# Fitting a nanobody to a RelE/ParE family toxin

A cysteine, one residue from the end of the chain, lay at a binding site that mixed small nonpolar side chains with acidic ones. The site belonged to the target, a RelE/ParE family toxin of a type II toxin-antitoxin system from Micrococcaceae.

Target sequence: MSGYTPLLTEAALRALAGLSPRTAGPLLAFVCGSLAGDPRHRSHQLRGELADCRSARRGDYRVLIVLDEESRTMSVADISPRTTVYRTSQRCG

Starting nanobody: DVQLVESGGGLVQPGGSLRLSCAASESTFSLYRMAWYRQGPGEQRELVAVIFSDGSTGYADSVKGRFTISRDNAKNMVYLLMSNLRPEDTAVYYCNRRSRDPWGQGTQVTVSS

A model of the two together, with the target as the first chain:
């Protein structure tokens, strides 16, 4: 099995709900499709305090994820404009 | 090492409720993402719910709307409130960060009529 089961946090779901359907639809399809199918190729590991997180870009948005190898789950911690600065103490372990 | 002790399981009828507890020995507990997992008979361990250090939560589709994860950082505790339980929720439940720590004994939840 190469793919991961996506798990969207309430924060990620709220972010999607705040976007137009024309924007949210393709983004959700990316997250649950190609990103979840091969997150290590479609995201990059962040540095420093964010090293437990990975980031994927789709258009003007970034998707912050955490991979759990035991359960093969991809938790989606945040979805935000790509110019947003993440804070490690509030998003990943 | 972080020592994690699960408790609160038991035998309950369908539709019933239980609250599971996870006690952590680590003094920096509030810095960690914590999660509940479960393993049913003959199945792989699956992620049930996650809570991040900022309080953001996420749930597996199979339990969304029925289970609530929460944390009490002052007591180094994580909880899983399970409502409207179904026979398919029968499993040993475990808490852990991201499978980094040794697994505890878990706590058995059995939902049977």
């Amino acid at each position: 099995m190469s793919g991961y089961t996506p798990l969207l946090t309430e924060a990620a779901l709220r972010a999607l709900a705040g976007l137009s359907p024309r924007t949210a639809g393709p983004l959700l399809a990316f997250v649950c499709g190609s990103l979840a199918g091969d997150p290590r190729h479609r995201s990059h590991q962040l540095r420093g305090e964010l090293a437990d997180c990975r980031s994927a870009r789709r258009g003007d948005y970034r998707v912050l994820i955490v991979l759990d190898e035991e359960s093969r789950t991809m938790s989606v911690a945040d979805i935000s404009p790509r110019t947003t600065v993440y804070r490690t103490s509030q998003r990943c372990g | 090492d972080v020592q994690l002790v699960e408790s609160g399981g038991g035998l309950v009828q369908p539709g019933g409720s239980l609250r599971l507890s996870c006690a952590a020995s680590e003094s920096t507990f509030s810095l960690y993402r914590m999660a509940w997992y479960r393993q049913g008979p003959g199945e792989q361990r699956e992620l049930v719910a996650v809570i991040f250090s900022d309080g953001s939560t996420g749930y597996a589709d199979s339990v969304k709307g029925r289970f609530t994860i929460s944390r009490d950082n002052a007591k180094n505790m994580v909880y899983l409130l399970m409502s409207n339980l179904r026979p398919e929720d029968t499993a040993v439940y475990y808490c852990n960060r991201r499978s980094r720590d040794p697994w505890g004994q878990g706590t058995q939840v059995t939902v049977s009529s």

All structures here were computed, so every effect on binding is a prediction and not a measurement. Residues are numbered sequentially along each chain, without an antibody scheme, and swaps always refer to the binder.

At the start, the binder's CDR2 loop set F52 against target T9, V66, A77 and C92, and T57 against target E10. In CDR3, R98 and R100 formed salt bridges with target D52, while framework residues Y37 and R45 met target D68 and E70, respectively.

## Candidate 1: R98E

Once R98E was made, binding was expected to fall far below that of the starting design. The arginine had paired with target D52, hydrogen-bonded to its backbone and rested on target V66. The glutamate variant could not be placed reliably, plausibly because it brought negative charge to an acidic patch. It was discarded.

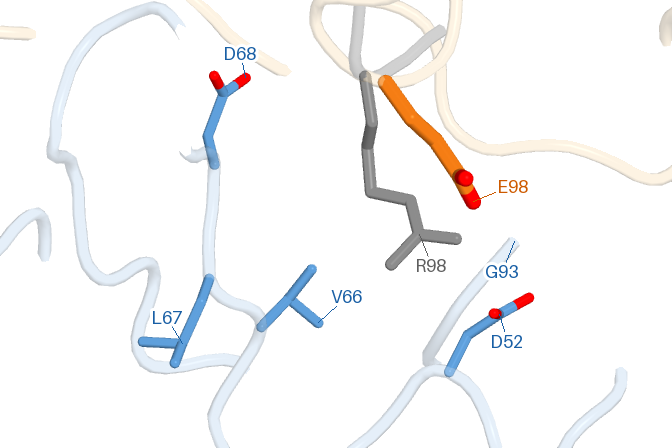
R98E overlaid on the earlier pose near target D52, V66 and D68, with the old side chain gray, the new one orange and target residues blue. Each close-up shows one of several predicted models, with close polar atoms joined by dashes; the description keeps to bonds found in a majority of the models.

## Candidate 2: T57K + G58Y

Recognition was predicted to deteriorate should T57K + G58Y be made. In CDR2, T57 had hydrogen-bonded to target E10 through both backbone and side chain, while G58 grazed target L7, L8 and T9. Tyrosine may have been too bulky there, but without a dependable pose neither swap could be blamed alone.

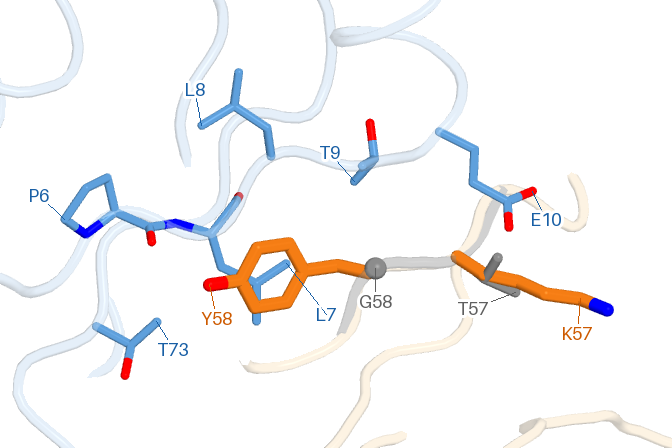
T57K + G58Y overlaid on the earlier pose near target L7, L8, T9 and E10.

## Candidate 3: T57Y + G58D + S99T

The computed binding verdict on T57Y + G58D + S99T was a large decline. These swaps altered the same CDR2 pair along with CDR3's S99, which had leaned on target E70. No trustworthy complex emerged to explain the loss, and the starting design remained the running best.

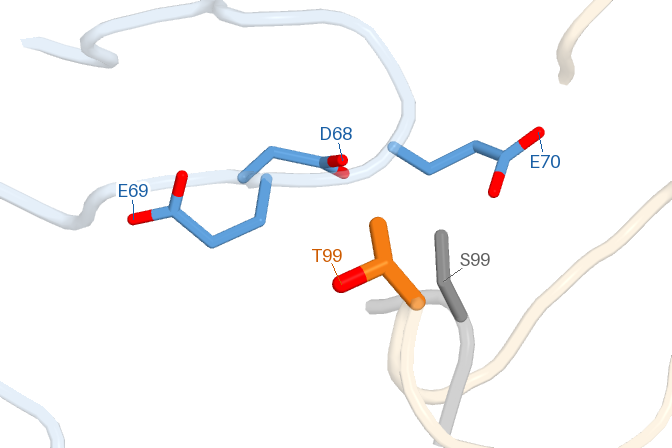
S99T overlaid on the earlier pose beside target D68, E69 and E70.

## Candidate 4: L31R + T57R

Modeling suggested that L31R + T57R enhanced recognition. R57 kept the backbone-to-backbone hydrogen bond with target E10, lay against that glutamate and formed a salt bridge with it. In CDR1, L31 had made no lasting contact, and R31 only brushed target R91. The new charge pair seemed the likelier cause, although the swaps were not separated. Both entered the running best.

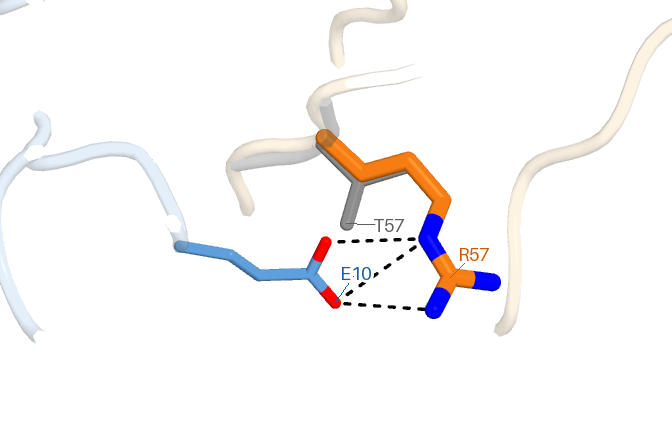
T57R beside target E10.

## Candidate 5: S56Y

With S56Y, the modeled binder appeared to hold the target far less tightly. The small CDR2 serine had skimmed target T9, E10 and A11, whereas the tyrosine variant found no convincing placement. An aromatic ring probably needed more room than the start of this target helix allowed.

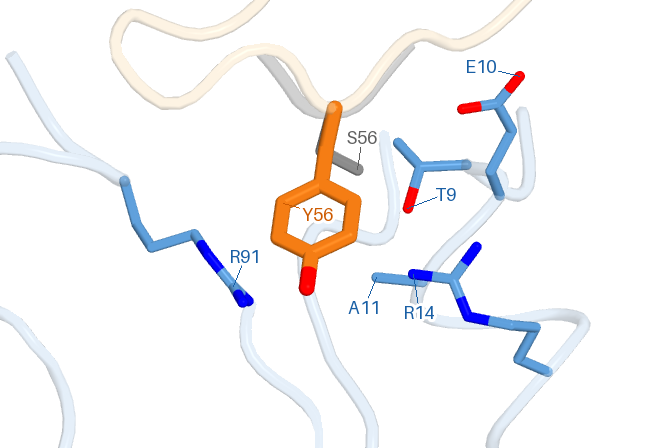
S56Y near target T9, E10, A11, R14 and R91.

## Candidate 6: R57Y + S99K

Once R57Y + S99K was introduced, binding was expected to drop steeply relative to the running best. Y57 still touched target E10 and kept the backbone pairing, but a neutral ring could not supply the salt bridge. K99 gave up serine's contact with target E70 and scarcely reached target L67. Either loss could have contributed.

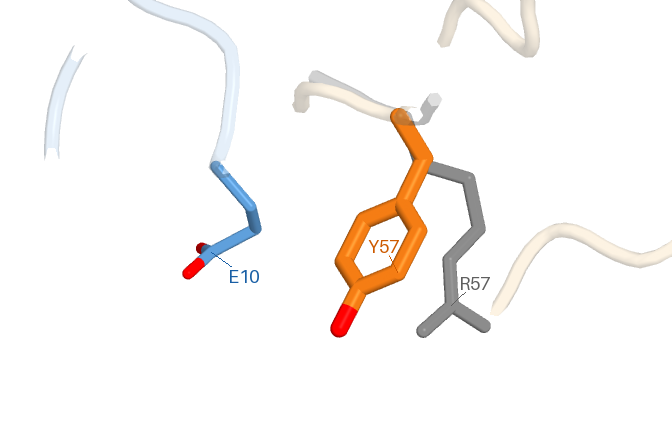
R57Y beside target E10.

## Candidate 7: R33Y + F52L + S56G

Recognition was predicted to deteriorate sharply should R33Y + F52L + S56G be made. In the running best, CDR1's R33 formed a salt bridge with target D68, F52 covered the patch around target V66 and A77, and S56 made only glancing contact. Removing a charge and shrinking a nonpolar group may both have hurt, but the variant's position was too uncertain to tell.

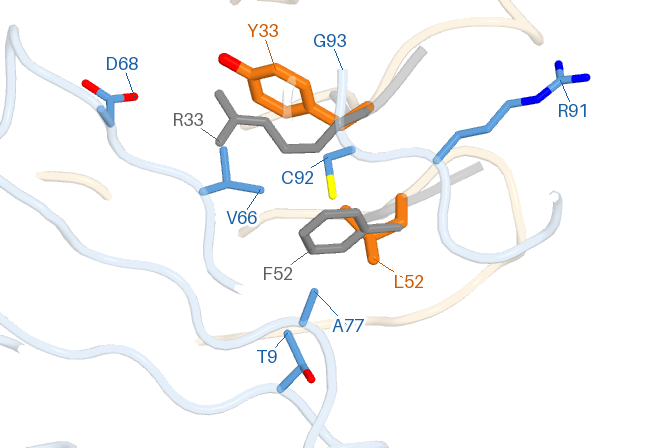
R33Y + F52L overlaid on the earlier pose near target V66, D68, A77 and C92.

## Candidate 8: M34L + R57T

For M34L + R57T, the predicted verdict was weaker binding. Neither residue at CDR1 position 34 touched the target steadily. Restoring T57 left only the backbone pairing with target E10, and the bridge from binder R33 to target D68 also vanished. This supported a role for R57, though an indirect effect of M34L remained possible.

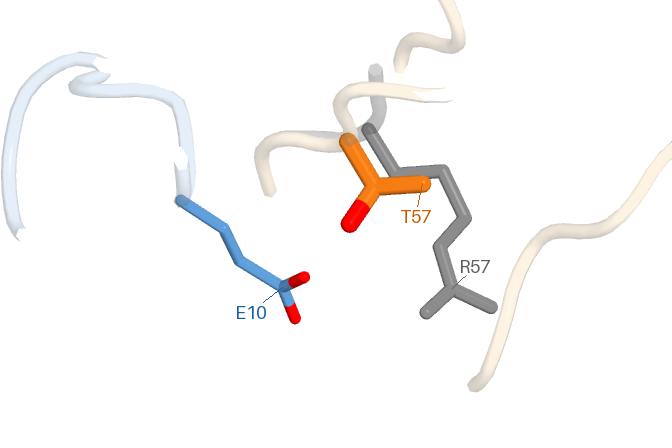
R57T beside target E10.

## Candidate 9: R33N + G58H

The model suggested that R33N + G58H severely hindered recognition. Asparagine removed the charge that had paired with target D68, and histidine added a ring where glycine had approached target L7, L8 and T9. No reliable arrangement was found, so lost attraction could not be distinguished from crowding.

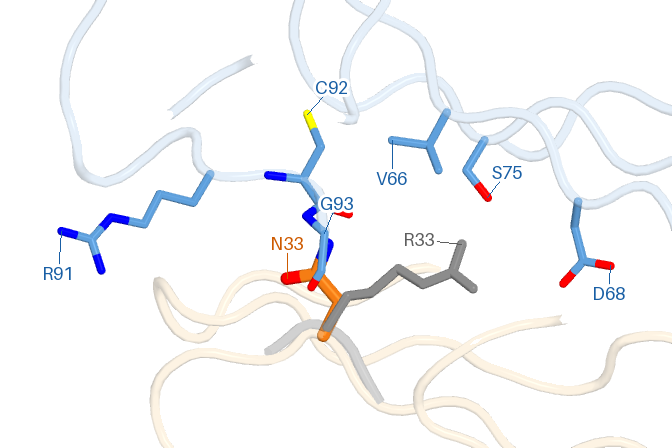
R33N overlaid on the earlier pose near target V66, D68 and C92.

## Candidate 10: R57Q

With R57Q, the binder was predicted to bind less tightly. Glutamine preserved the backbone pairing with target E10 but lost the salt bridge and side-chain contact. Elsewhere, binder R98 settled against target D68, and binder S99 left target E70. This single swap isolated position 57 and suggested that a long polar side chain was no substitute for a charged arginine.

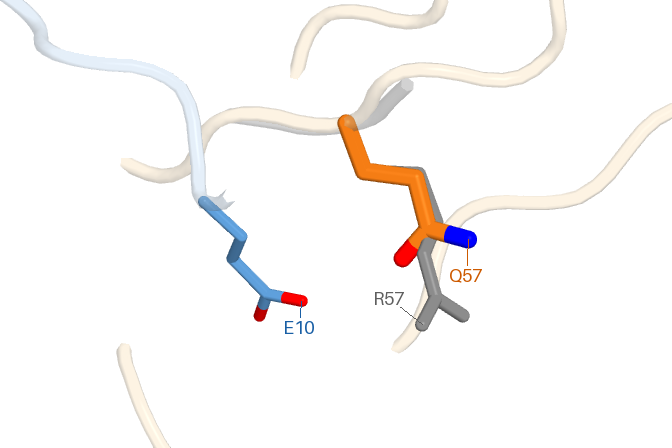
R57Q beside target E10.

## Candidate 11: Y32H + R33N + F52D

Once Y32H + R33N + F52D was made, binding was expected to decrease greatly. In CDR1, H32 kept tyrosine's contact with target G93, and both H32 and N33 hydrogen-bonded to the backbone of the target's tail. However, the bridge to target D68 disappeared, and aspartate at binder position 52 retained none of phenylalanine's contacts. The added hydrogen bonds apparently could not repay those losses.

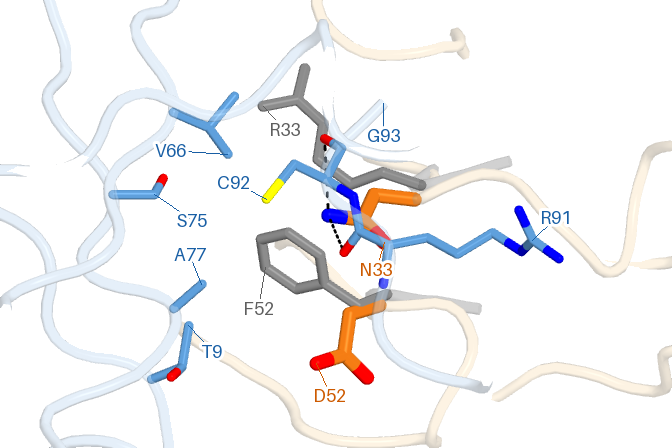
R33N + F52D near target V66, A77, R91, C92 and G93.

## Candidate 12: D54H + R57N

Recognition was predicted to weaken should D54H + R57N be made. CDR2 position 54 barely reached target S89 with either side chain. N57 held target E10 only through the backbone, as glutamine had, making the missing salt bridge the more plausible cause.

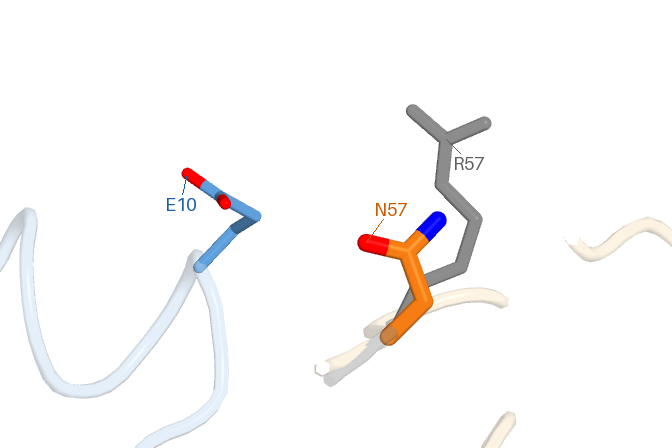
R57N beside target E10.

## Candidate 13: R33N

The computed verdict on R33N alone was much weaker binding. Without the arginine that had bridged to target D68, the binder had no well-defined place on the toxin. Asparagine presumably lacked the necessary reach or charge, and this swap could have accounted for much of the decline in candidates 9 and 11.

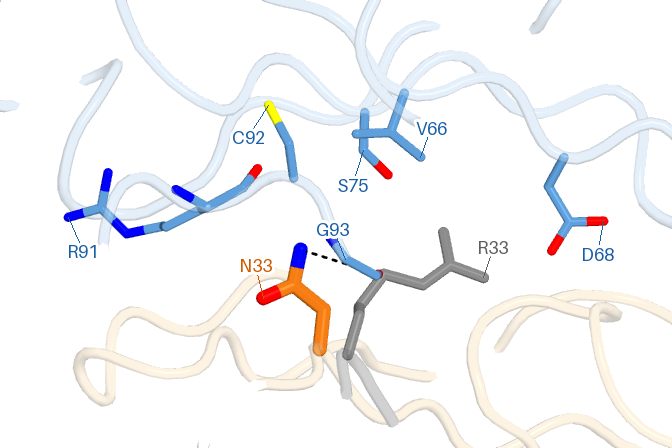
R33N near target V66, D68, S75 and C92.

## Candidate 14: R33G + S53V + Y59F

Modeling suggested that R33G + S53V + Y59F hindered recognition. G33 lost the bridge to target D68. In CDR2, V53 lost serine's faint contacts with target S89 and R91, while F59 stayed peripheral, near target L7. The contacts did not explain why the decline was milder than with R33N. Candidate 4 remained the running best.

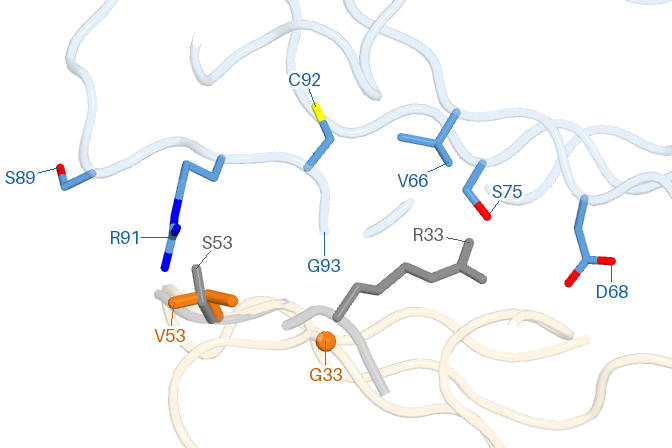
R33G + S53V near target D68, S89, R91 and G93.

## Candidate 15: R31L + D54N + R98Y

With R31L + D54N + R98Y, the modeled binder appeared to bind more tightly. R98 had no steady contact in the running best, whereas Y98 lay across target V66, L67 and D68, hydrogen-bonding to the V66 backbone and to target S75. A flat ring with a hydroxyl seemed well suited to these strands. Positions 31 and 54 only grazed the target before and after.

Binder R33 also shifted, trading target D68 for a bridge to target D52 and contacts with target C92 and G93. Binder Y32 and S99 lost their contacts. No swap could take sole credit, and all three were carried forward.

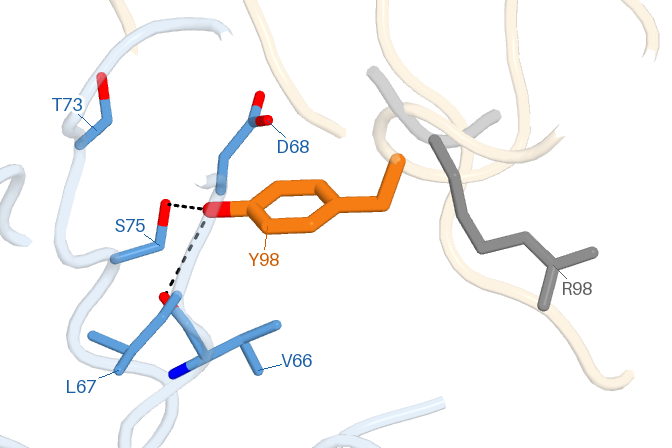
R98Y beside target V66, L67, D68 and S75.

## Candidate 16: S56N

Once S56N was added, binding was expected to increase relative to the running best. There, S56 hydrogen-bonded to target T9 and the backbone of target E10 and A11. Asparagine kept the T9 and A11 bonds, nestled against both residues and reached the backbone of target A77 in place of E10. Its modest extra length apparently improved the fit, even though binder R57 lost a hydrogen bond to target E10. The swap was kept.

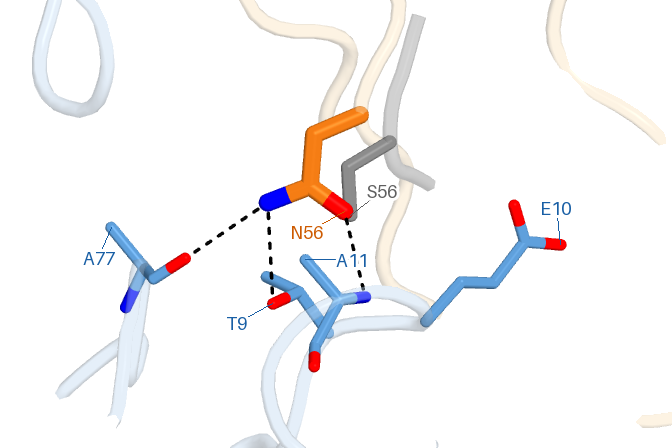
S56N among target T9, E10, A11 and A77.

## Candidate 17: N56H

Recognition was predicted to deteriorate greatly should N56H be made. Histidine still rested on target A11 but made none of asparagine's hydrogen bonds, and binder Y98 lost its bond to target S75. As with S56Y, a ring seemed poorly matched to this confined space.

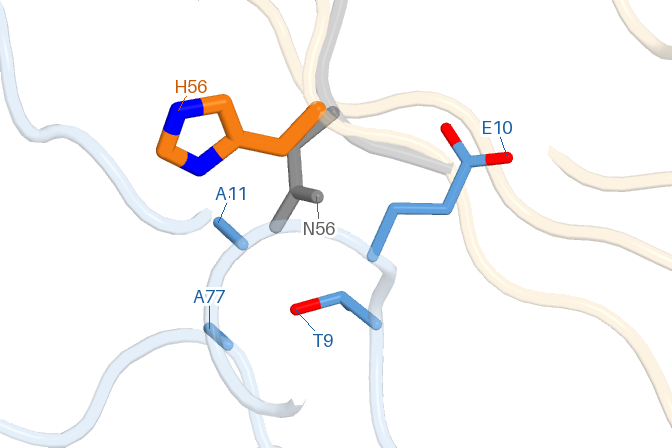
N56H among target T9, E10, A11 and A77.

## Candidate 18: R33I + N54V + R57E

For R33I + N54V + R57E, the predicted verdict was far weaker binding. R33 and N54 had hydrogen-bonded to the target backbone at C92 and Q90, respectively, and both became nonpolar. E57 put a negative charge where arginine had paired with target E10. Lost bonds and repulsion were plausible causes, but no credible pose was available to check them.

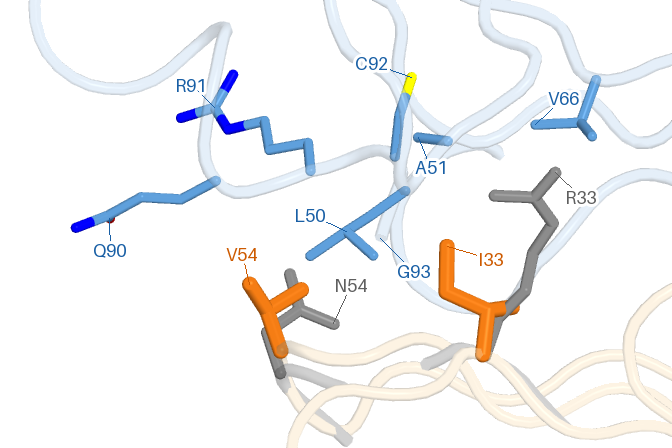
R33I + N54V overlaid on the earlier pose near target V66, Q90, C92 and G93.

## The final design

Candidate 16 was the overall best, with a confidently modeled interface and far better predicted binding than the start. It carried D54N + S56N + T57R + R98Y, position 31 having returned to leucine.

Final sequence: DVQLVESGGGLVQPGGSLRLSCAASESTFSLYRMAWYRQGPGEQRELVAVIFSNGNRGYADSVKGRFTISRDNAKNMVYLLMSNLRPEDTAVYYCNRYSRDPWGQGTQVTVSS

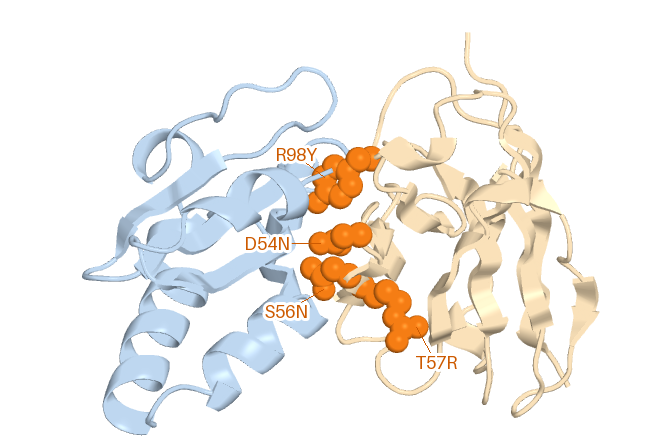
The final complex, with the target pale blue, the binder pale orange and side chains that differ from the start as orange spheres.

## What this target wanted from a binder

The predictions favored arginine at binder position 57, pairing with target E10, and asparagine at 56, hydrogen-bonding among target T9, A11 and A77. They also favored keeping binder R33, which finally lay against target V66 and the tail. Single swaps supported each choice.

Aromatic side chains covered the target's strands: binder F52 over target V66 and A77, reaching to C92, and binder Y98 along target V66 to D68. Their support came from contacts and combined swaps. Framework Y37, R45, L47 and W103 met target D68 and E70 but were never varied.

The predictions disfavored rings at binder position 56, neutral replacements at 57, loss of arginine at 33 and glutamate at 98. With less certainty, they also argued against replacing the binder's F52 or enlarging its G58.